# Side-chain swaps in a nanobody designed against a VapC family toxin

The target is a type II toxin-antitoxin system VapC family toxin from a Nitrososphaerota archaeon.

Target sequence: MTSFVFDTGALSLFYADDERLRPLIDKIHGGGARGLLSSVTLCEFYYKTCQSLGRDVATLWSRQLGERMQVVGADLDLSLSAGMEKCRNNRLSLADSYALALSKRVGGILLTTDSELAKSKEARVRHFEV

Starting nanobody, numbered sequentially along the chain: EVQLVESGGGLVQTGDSLRLSCAASGSASNVLFTAWFRQAPGKQRELVARVDPDGSTSYADFAKVRFTISRDTAKQTVYLQMSSLRPEDTAVYYCAVIKVRGAYWGQGTQVTVSS

Modelled complex:
């Protein structure tokens, strides 16, 4: 079963009904794939949505993500793996370091809008230009 | 699925008025609000005004006195009446429909206010 890991930008595309994500979302909802995000990515999604669209929208959409996807907590192992990714490339944001670490943990495809993540040669990355 | 088309932008002078229009097509179900946003060069997109399905409205502080959001339900159109325009109002203005499960955005209309 394919696992898709979302960064914050990919979640923004999801909530903009981006056509490039529709087949992936359909597969996740149909049970043919897993959708995952780290709790750090969820935190970043929340505050950015709150700043742009308001607290009620941020709360509603973030709770929906918890119901529709697997939110993976920043446990010890994931935190050390994310720290290693940040150590290797200090240009990564903290949230992106966790997203990359999670994608490697699950052997999944990292969905991102971030060009720095798209440069990774060690991870399976699908980059969406914006 | 909702499609939005903004119109009414342009180049105006300080103190002028301008009315922006946002024509919507597609499903009106599960709408949380319809709103106008703006984005000036190098700035983050910011809320200008919103109207809820029950007709209630709210505004950003900079817009409270000078701008009015309104809706013509029969035409599926939302308007932003802007008065006493200032150079700092120069931005691309976007219409958006925010739903329970996502947001739909228009392409934007440029408003430029010269001094």

All structures and binding effects here are computed estimates that only experiment could confirm.

## 1. I98V/A103I

Both swaps lie in the binder's CDR3 loop. Ile98 rests against the target's Leu53, Val57 and Trp61, while Ala103 forms a backbone-to-backbone hydrogen bond with target Tyr15. Relative to the starting nanobody, I98V/A103I is predicted to improve binding, and this design becomes the parent, the best so far and the basis for further swaps.

Val98 gives up Leu53 but keeps its other partners. Ile103 retains the hydrogen bond and adds contact with Leu53 and Trp61. The pair may cover this hydrophobic patch more fully, though neither swap can be credited alone.

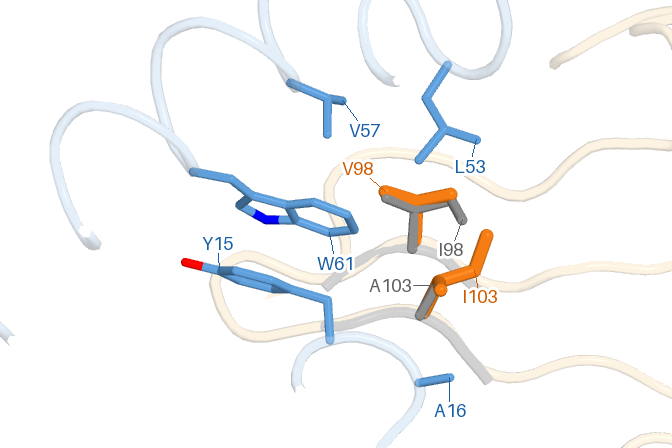
A103I and I98V near target Tyr15, Leu53, Val57 and Trp61, with old side chains gray, new ones orange and target residues blue. Throughout, dashed lines are the polar contacts of just the one model drawn; the description keeps to bonds found in a majority of the models.

## 2. V100P/Y104P

In CDR3, Val100 contacts the target's Leu60 and hydrogen-bonds through its backbone to Trp61 and Gln64, while Tyr104 lies against target Asp17. The modelled interface after V100P/Y104P is plausibly far less stable than the parent's.

No reliable binding arrangement emerges. Proline lacks a backbone NH and restricts the chain's shape, so either swap could disrupt a loop that binds through its backbone.

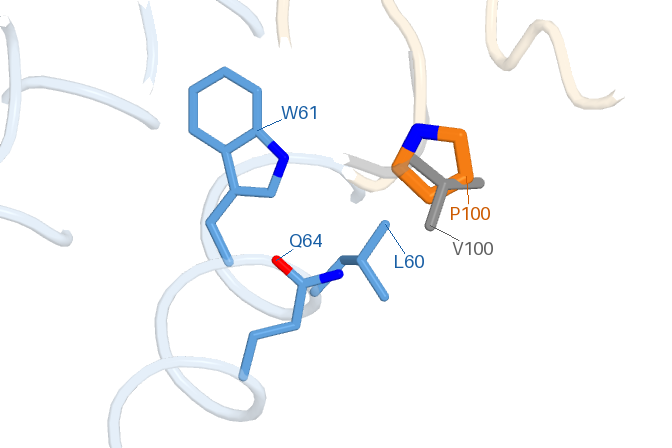
V100P beside target Leu60, Trp61 and Gln64.

## 3. V98W

The binder's Val98 sits against target Val57 and Trp61. By prediction, V98W may leave the nanobody much less potent at binding than the parent.

The complex cannot be modelled with confidence. A site that accommodates valine or isoleucine probably lacks room for an indole ring.

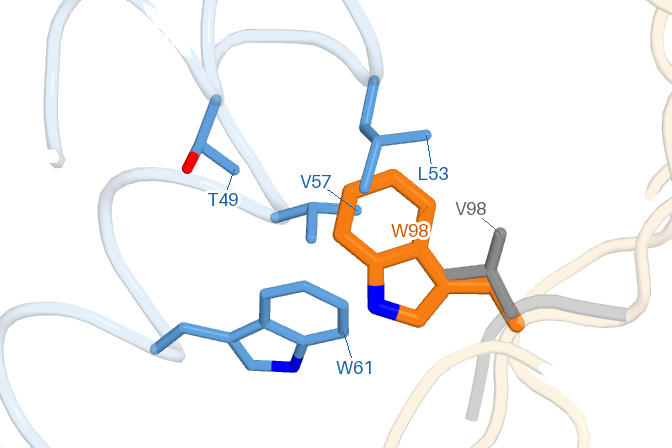
V98W laid onto the parent's pose, with target Thr49, Leu53, Val57 and Trp61.

## 4. L32I/K99Y/G102L

Leu32, in the binder's CDR1, grazes target Val57 and Leu60. In CDR3, the backbone of Lys99 hydrogen-bonds to target Trp61, and Gly102 brushes Tyr15 and Trp61. According to the prediction, L32I/K99Y/G102L makes the binder worse at holding the target, so the parent stays.

Ile32 settles against Val57 and Leu102 reaches Asp17, but Tyr99 makes only slight contact with Trp61. The lost hydrogen bond may contribute, as may placing a hydrophobic side chain against a carboxylate.

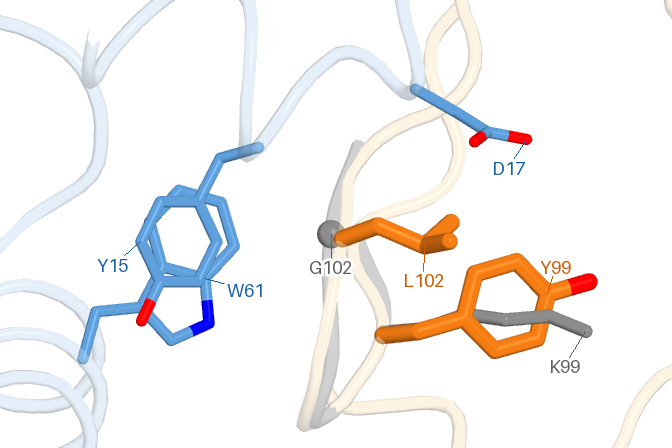
G102L and K99Y near target Tyr15, Asp17 and Trp61.

## 5. V100W

The binder's Val100 offers a side chain to target Leu60 and its backbone to Trp61 and Gln64. Our calculations indicate that V100W disfavors complex formation relative to the parent.

The backbone hydrogen bonds survive, but the packing with Leu60 disappears. A compact aliphatic group seems to fit that helix surface better than a broad ring.

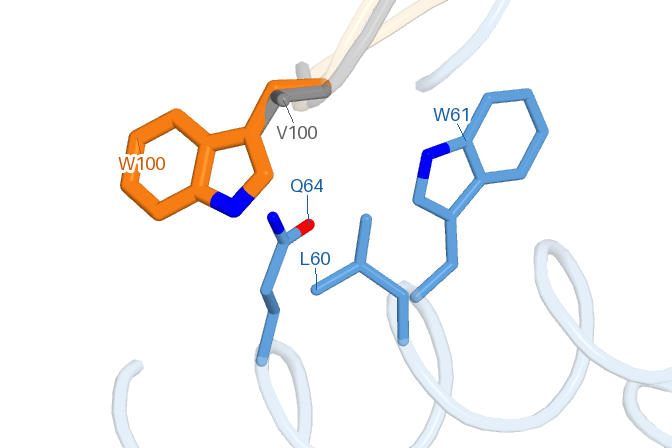
V100W with target Leu60, Trp61 and Gln64.

## 6. G102D

The binder's Gly102 lies just within reach of target Tyr15 and Trp61. The predicted effect of G102D is to reduce binding sharply from the parent's level.

No dependable pose is found. A carboxylate here could be repelled by the target's nearby Asp17, and would be costly to shield from water beside aromatic rings.

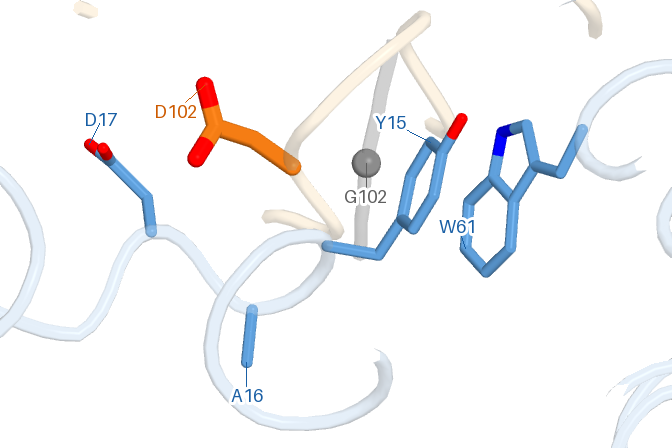
G102D near target Tyr15, Ala16, Asp17 and Trp61.

## 7. L32K/R50N/I103T

The binder's Leu32 lightly touches target Val57 and Leu60, and Arg50, in CDR2, skims Leu53 and Asp56. Ile103 contacts target Leu53 and Trp61, with its backbone bonded to Tyr15. After L32K/R50N/I103T, the computed interface is plausibly much less stable than the parent's.

The binder has no well-defined placement. These swaps put polar groups against hydrophobic surface and remove a positive charge near Asp56, any of which might be responsible.

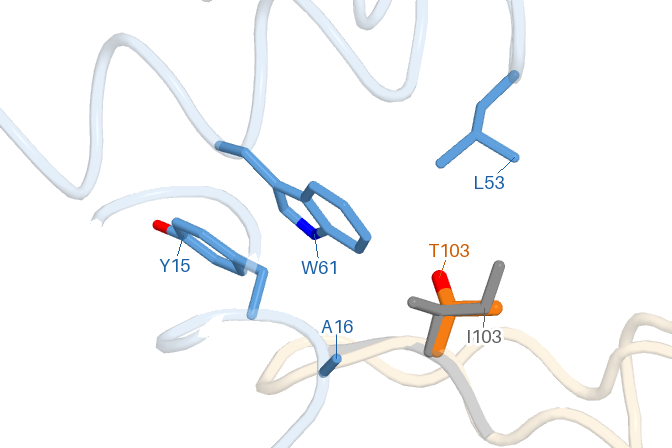
I103T laid onto the parent's pose, with target Tyr15, Ala16, Leu53 and Trp61.

## 8. G102A

The binder's Gly102 has only glancing contact with target Tyr15 and Trp61. G102A is predicted to make the nanobody more potent at binding than the parent, and this design takes over that role.

Ala102 touches the same residues just as lightly, so the contacts do not explain the gain. A methyl group may restrain the loop while adding little bulk and no charge.

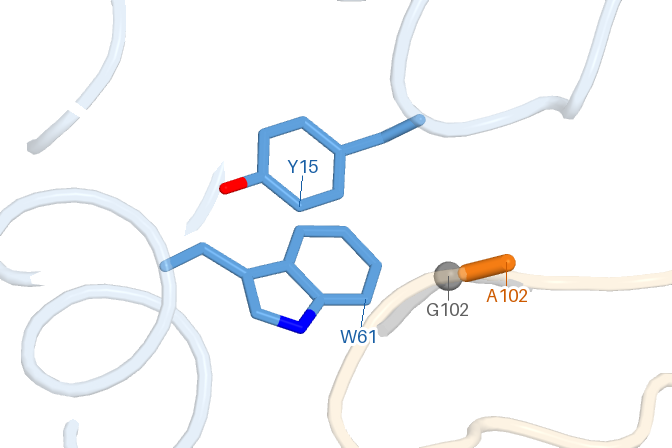
G102A beside target Tyr15 and Trp61.

## 9. A102R/I103L/Y104K

Along the binder's CDR3, Ala102 brushes target Tyr15 and Trp61, Ile103 bonds to Tyr15 and rests on Leu53 and Trp61, and Tyr104 both packs against and hydrogen-bonds to Asp17. According to the prediction, A102R/I103L/Y104K makes the binder far worse than the parent at holding the target.

Arg102 forms a salt bridge with Asp17, while Lys104 finds no lasting partner. Leu103 keeps Tyr15 and Trp61 but trades Leu53 for Ala16, and the binder's Phe33 picks up Leu53. The salt bridge apparently cannot offset the lost tyrosine contacts and altered packing.

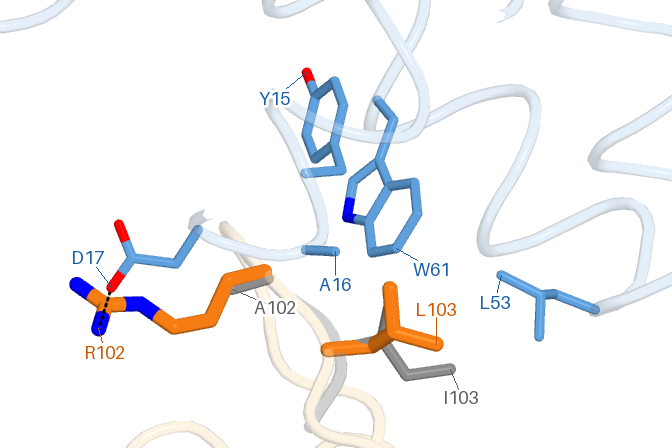
I103L and A102R near target Tyr15, Ala16, Asp17, Leu53 and Trp61.

## 10. F33Y

Phe33, in the binder's CDR1, lies against target Val57. Our calculations indicate that F33Y strongly disfavors complex formation relative to the parent.

No convincing complex is obtained, leaving no contacts to explain the result. With these neighboring residues, the added hydroxyl may be unable to reach a hydrogen-bond partner.

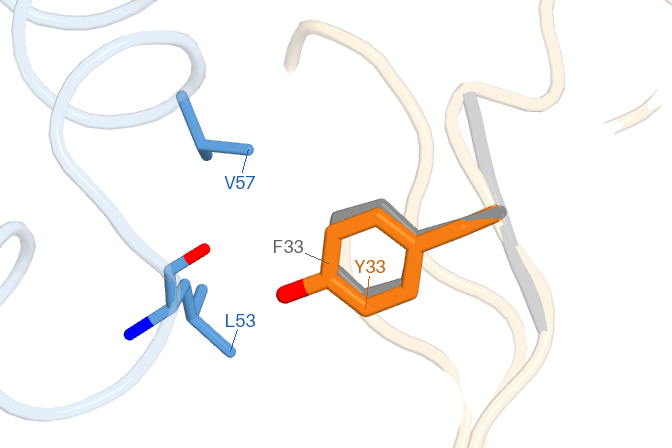
F33Y laid onto the parent's pose, with target Leu53 and Val57.

## 11. L32I

The binder's Leu32 makes marginal contact with target Val57 and Leu60. L32I is predicted to do essentially nothing to binding, and the parent is kept.

Ile32 fits more closely against Val57, and the binder's Arg50 gains a salt bridge with target Asp56. The contacts do not reveal why these additions bring no net benefit.

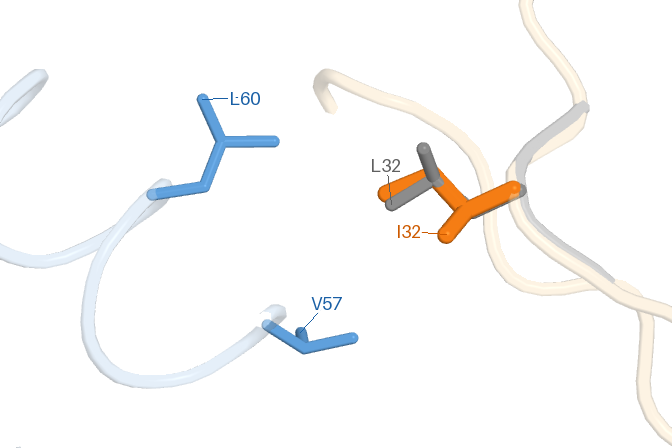
L32I beside target Val57 and Leu60.

## 12. N30D/L32I/F33Y

In the binder's CDR1, Asn30 has no steady target contact, Leu32 grazes target Val57 and Leu60, and Phe33 rests on Val57. The modelled interface after N30D/L32I/F33Y is plausibly more stable, making this design the new parent.

Asp30 also lacks a steady partner. Ile32 now lies against both Val57 and Leu60, Tyr33 keeps Val57 and hydrogen-bonds to the backbone of target Leu53, and the binder's Arg50 pairs with Asp56. Since F33Y alone is strongly unfavorable and L32I alone is neutral, the swaps appear to cooperate, perhaps by positioning the loop so that the hydroxyl finds a partner. The role of Asp30 is unresolved.

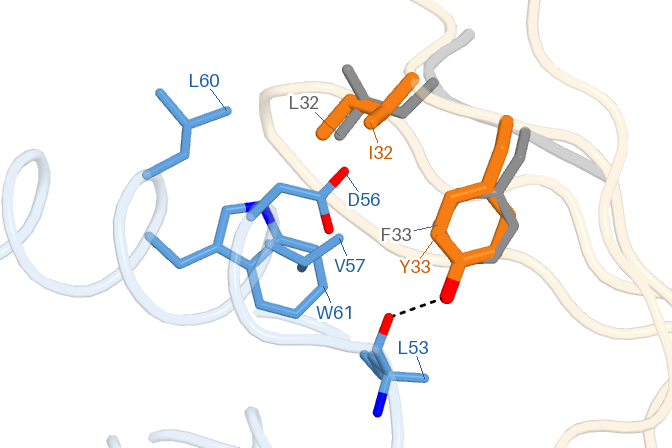
L32I and F33Y near target Leu53, Asp56, Val57 and Leu60.

## 13. I32V

The binder's Ile32 sits against target Val57 and Leu60. By prediction, I32V may leave the nanobody about as potent at binding as the parent, which is retained.

Val32 only skims Asp56, Val57 and Leu60, so close packing here seems dispensable. Valine shares isoleucine's branching at the beta carbon, which may preserve the loop's shape.

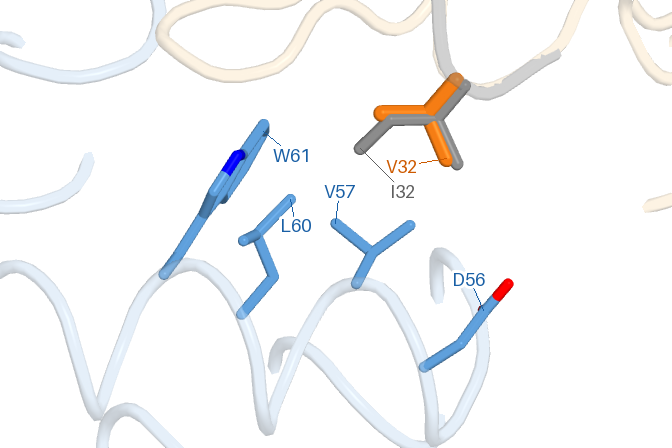
I32V near target Asp56, Val57 and Leu60.

## 14. I32L/A102L

The binder's Ile32 contacts target Val57 and Leu60, while Ala102 lightly touches Tyr15, Asp17 and Trp61. According to the prediction, I32L/A102L makes the binder much worse than the parent at holding the target.

No trustworthy pose results. Leu102 may crowd its site, and the design again pairs Leu32 with Tyr33, as design 10 does. Either could account for the loss.

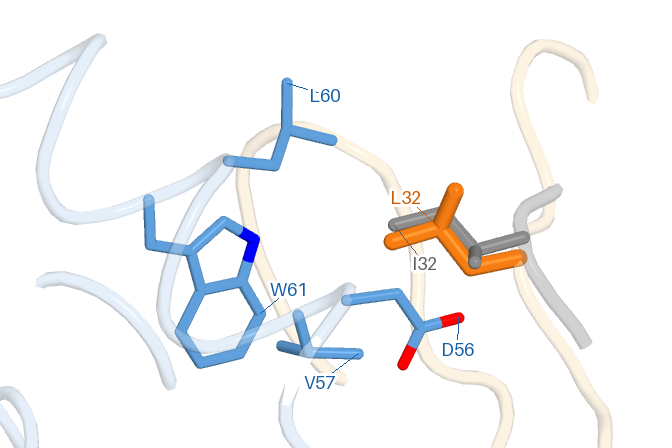
I32L near target Asp56, Val57, Leu60 and Trp61.

## 15. Y33R/V100L/A102G

The binder's Tyr33 rests on target Val57 and bonds to the Leu53 backbone. Val100 engages target Leu60, Trp61 and Gln64, and Ala102 brushes Tyr15, Asp17 and Trp61. Our calculations indicate that Y33R/V100L/A102G strongly disfavors complex formation relative to the parent.

Leu100 keeps valine's contacts, and Gly102 still grazes Tyr15 and Trp61. Arg33 retains the Leu53 hydrogen bond and takes over the Asp56 salt bridge from the binder's Arg50, which now bonds to the Leu53 backbone. Positions 32 and 33 both lose their packing on Val57. That loss and the return to glycine plausibly outweigh the removal of a like-charge approach between binder Glu1 and target Asp17.

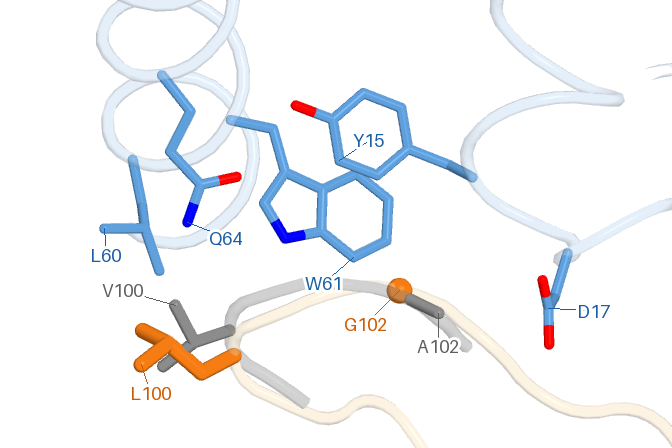
V100L and A102G with target Tyr15, Asp17, Leu60, Trp61 and Gln64.

## 16. R50S/I103R

The binder's Arg50 forms a salt bridge with target Asp56, and Ile103 lies against Leu53 and Trp61 while bonding to Tyr15. After R50S/I103R, the predicted interface is plausibly far less stable than the parent's.

The binder cannot be placed reliably. Serine cannot make the salt bridge, and arginine brings a charge to a hydrophobic patch, so both swaps are possible causes.

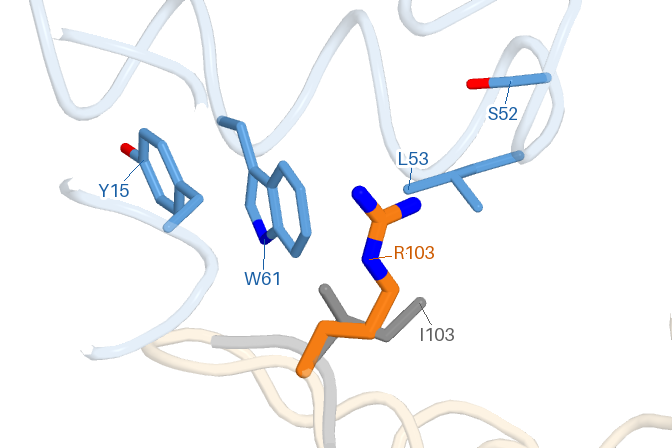
I103R laid onto the parent's pose, with target Tyr15, Ser52, Leu53 and Trp61.

## What the target wants from a binder

The best overall is design 12, carrying N30D/L32I/F33Y/I98V/G102A/A103I. It is predicted to bind far better than the starting nanobody, with a confidently modelled interface.

Final sequence: EVQLVESGGGLVQTGDSLRLSCAASGSASDVIYTAWFRQAPGKQRELVARVDPDGSTSYADFAKVRFTISRDTAKQTVYLQMSSLRPEDTAVYYCAVVKVRAIYWGQGTQVTVSS

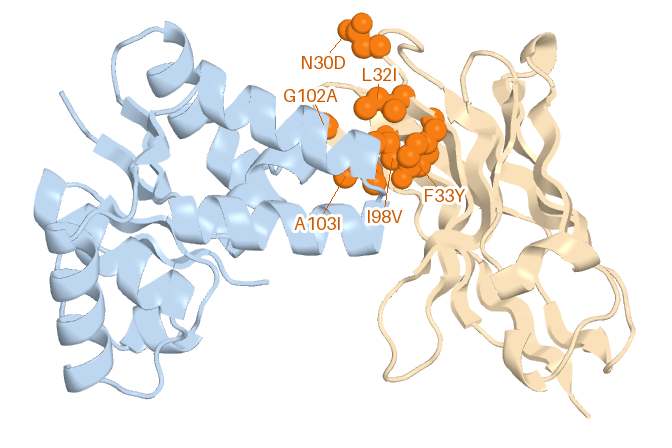
The final complex, with the target pale blue, the binder pale orange and side chains that differ from the start as orange spheres.

The predictions favor close hydrophobic coverage of the target's helical Leu53, Val57, Leu60 and Trp61. The binder supplies this with compact, branched side chains at Val98, Val100 and Ile103, supported by Ile32, Tyr33 and the framework's Phe37. Valine serves about equally well at 32, while tyrosine at 33 is favored only alongside the other CDR1 swaps. Position 102 does best with alanine.

Polar anchors surround this core. The backbones of binder residues 99, 100 and 103 bond to target Trp61, Gln64 and Tyr15, while Tyr33 bonds to the Leu53 backbone, Tyr104 to Asp17 and Arg50 to Asp56. Like charges remain close between binder Glu1 and target Asp17, and between binder Arg101 and target Arg68, but neither binder position is varied here.

The predictions disfavor tryptophan at 98 or 100 and aspartate at 102. On evidence from combined swaps, they also argue against prolines in CDR3, bulk at 102, polar side chains at 103 and giving up Arg50 or Tyr104. A new salt bridge is no assurance of better predicted binding, especially when packing is lost with it.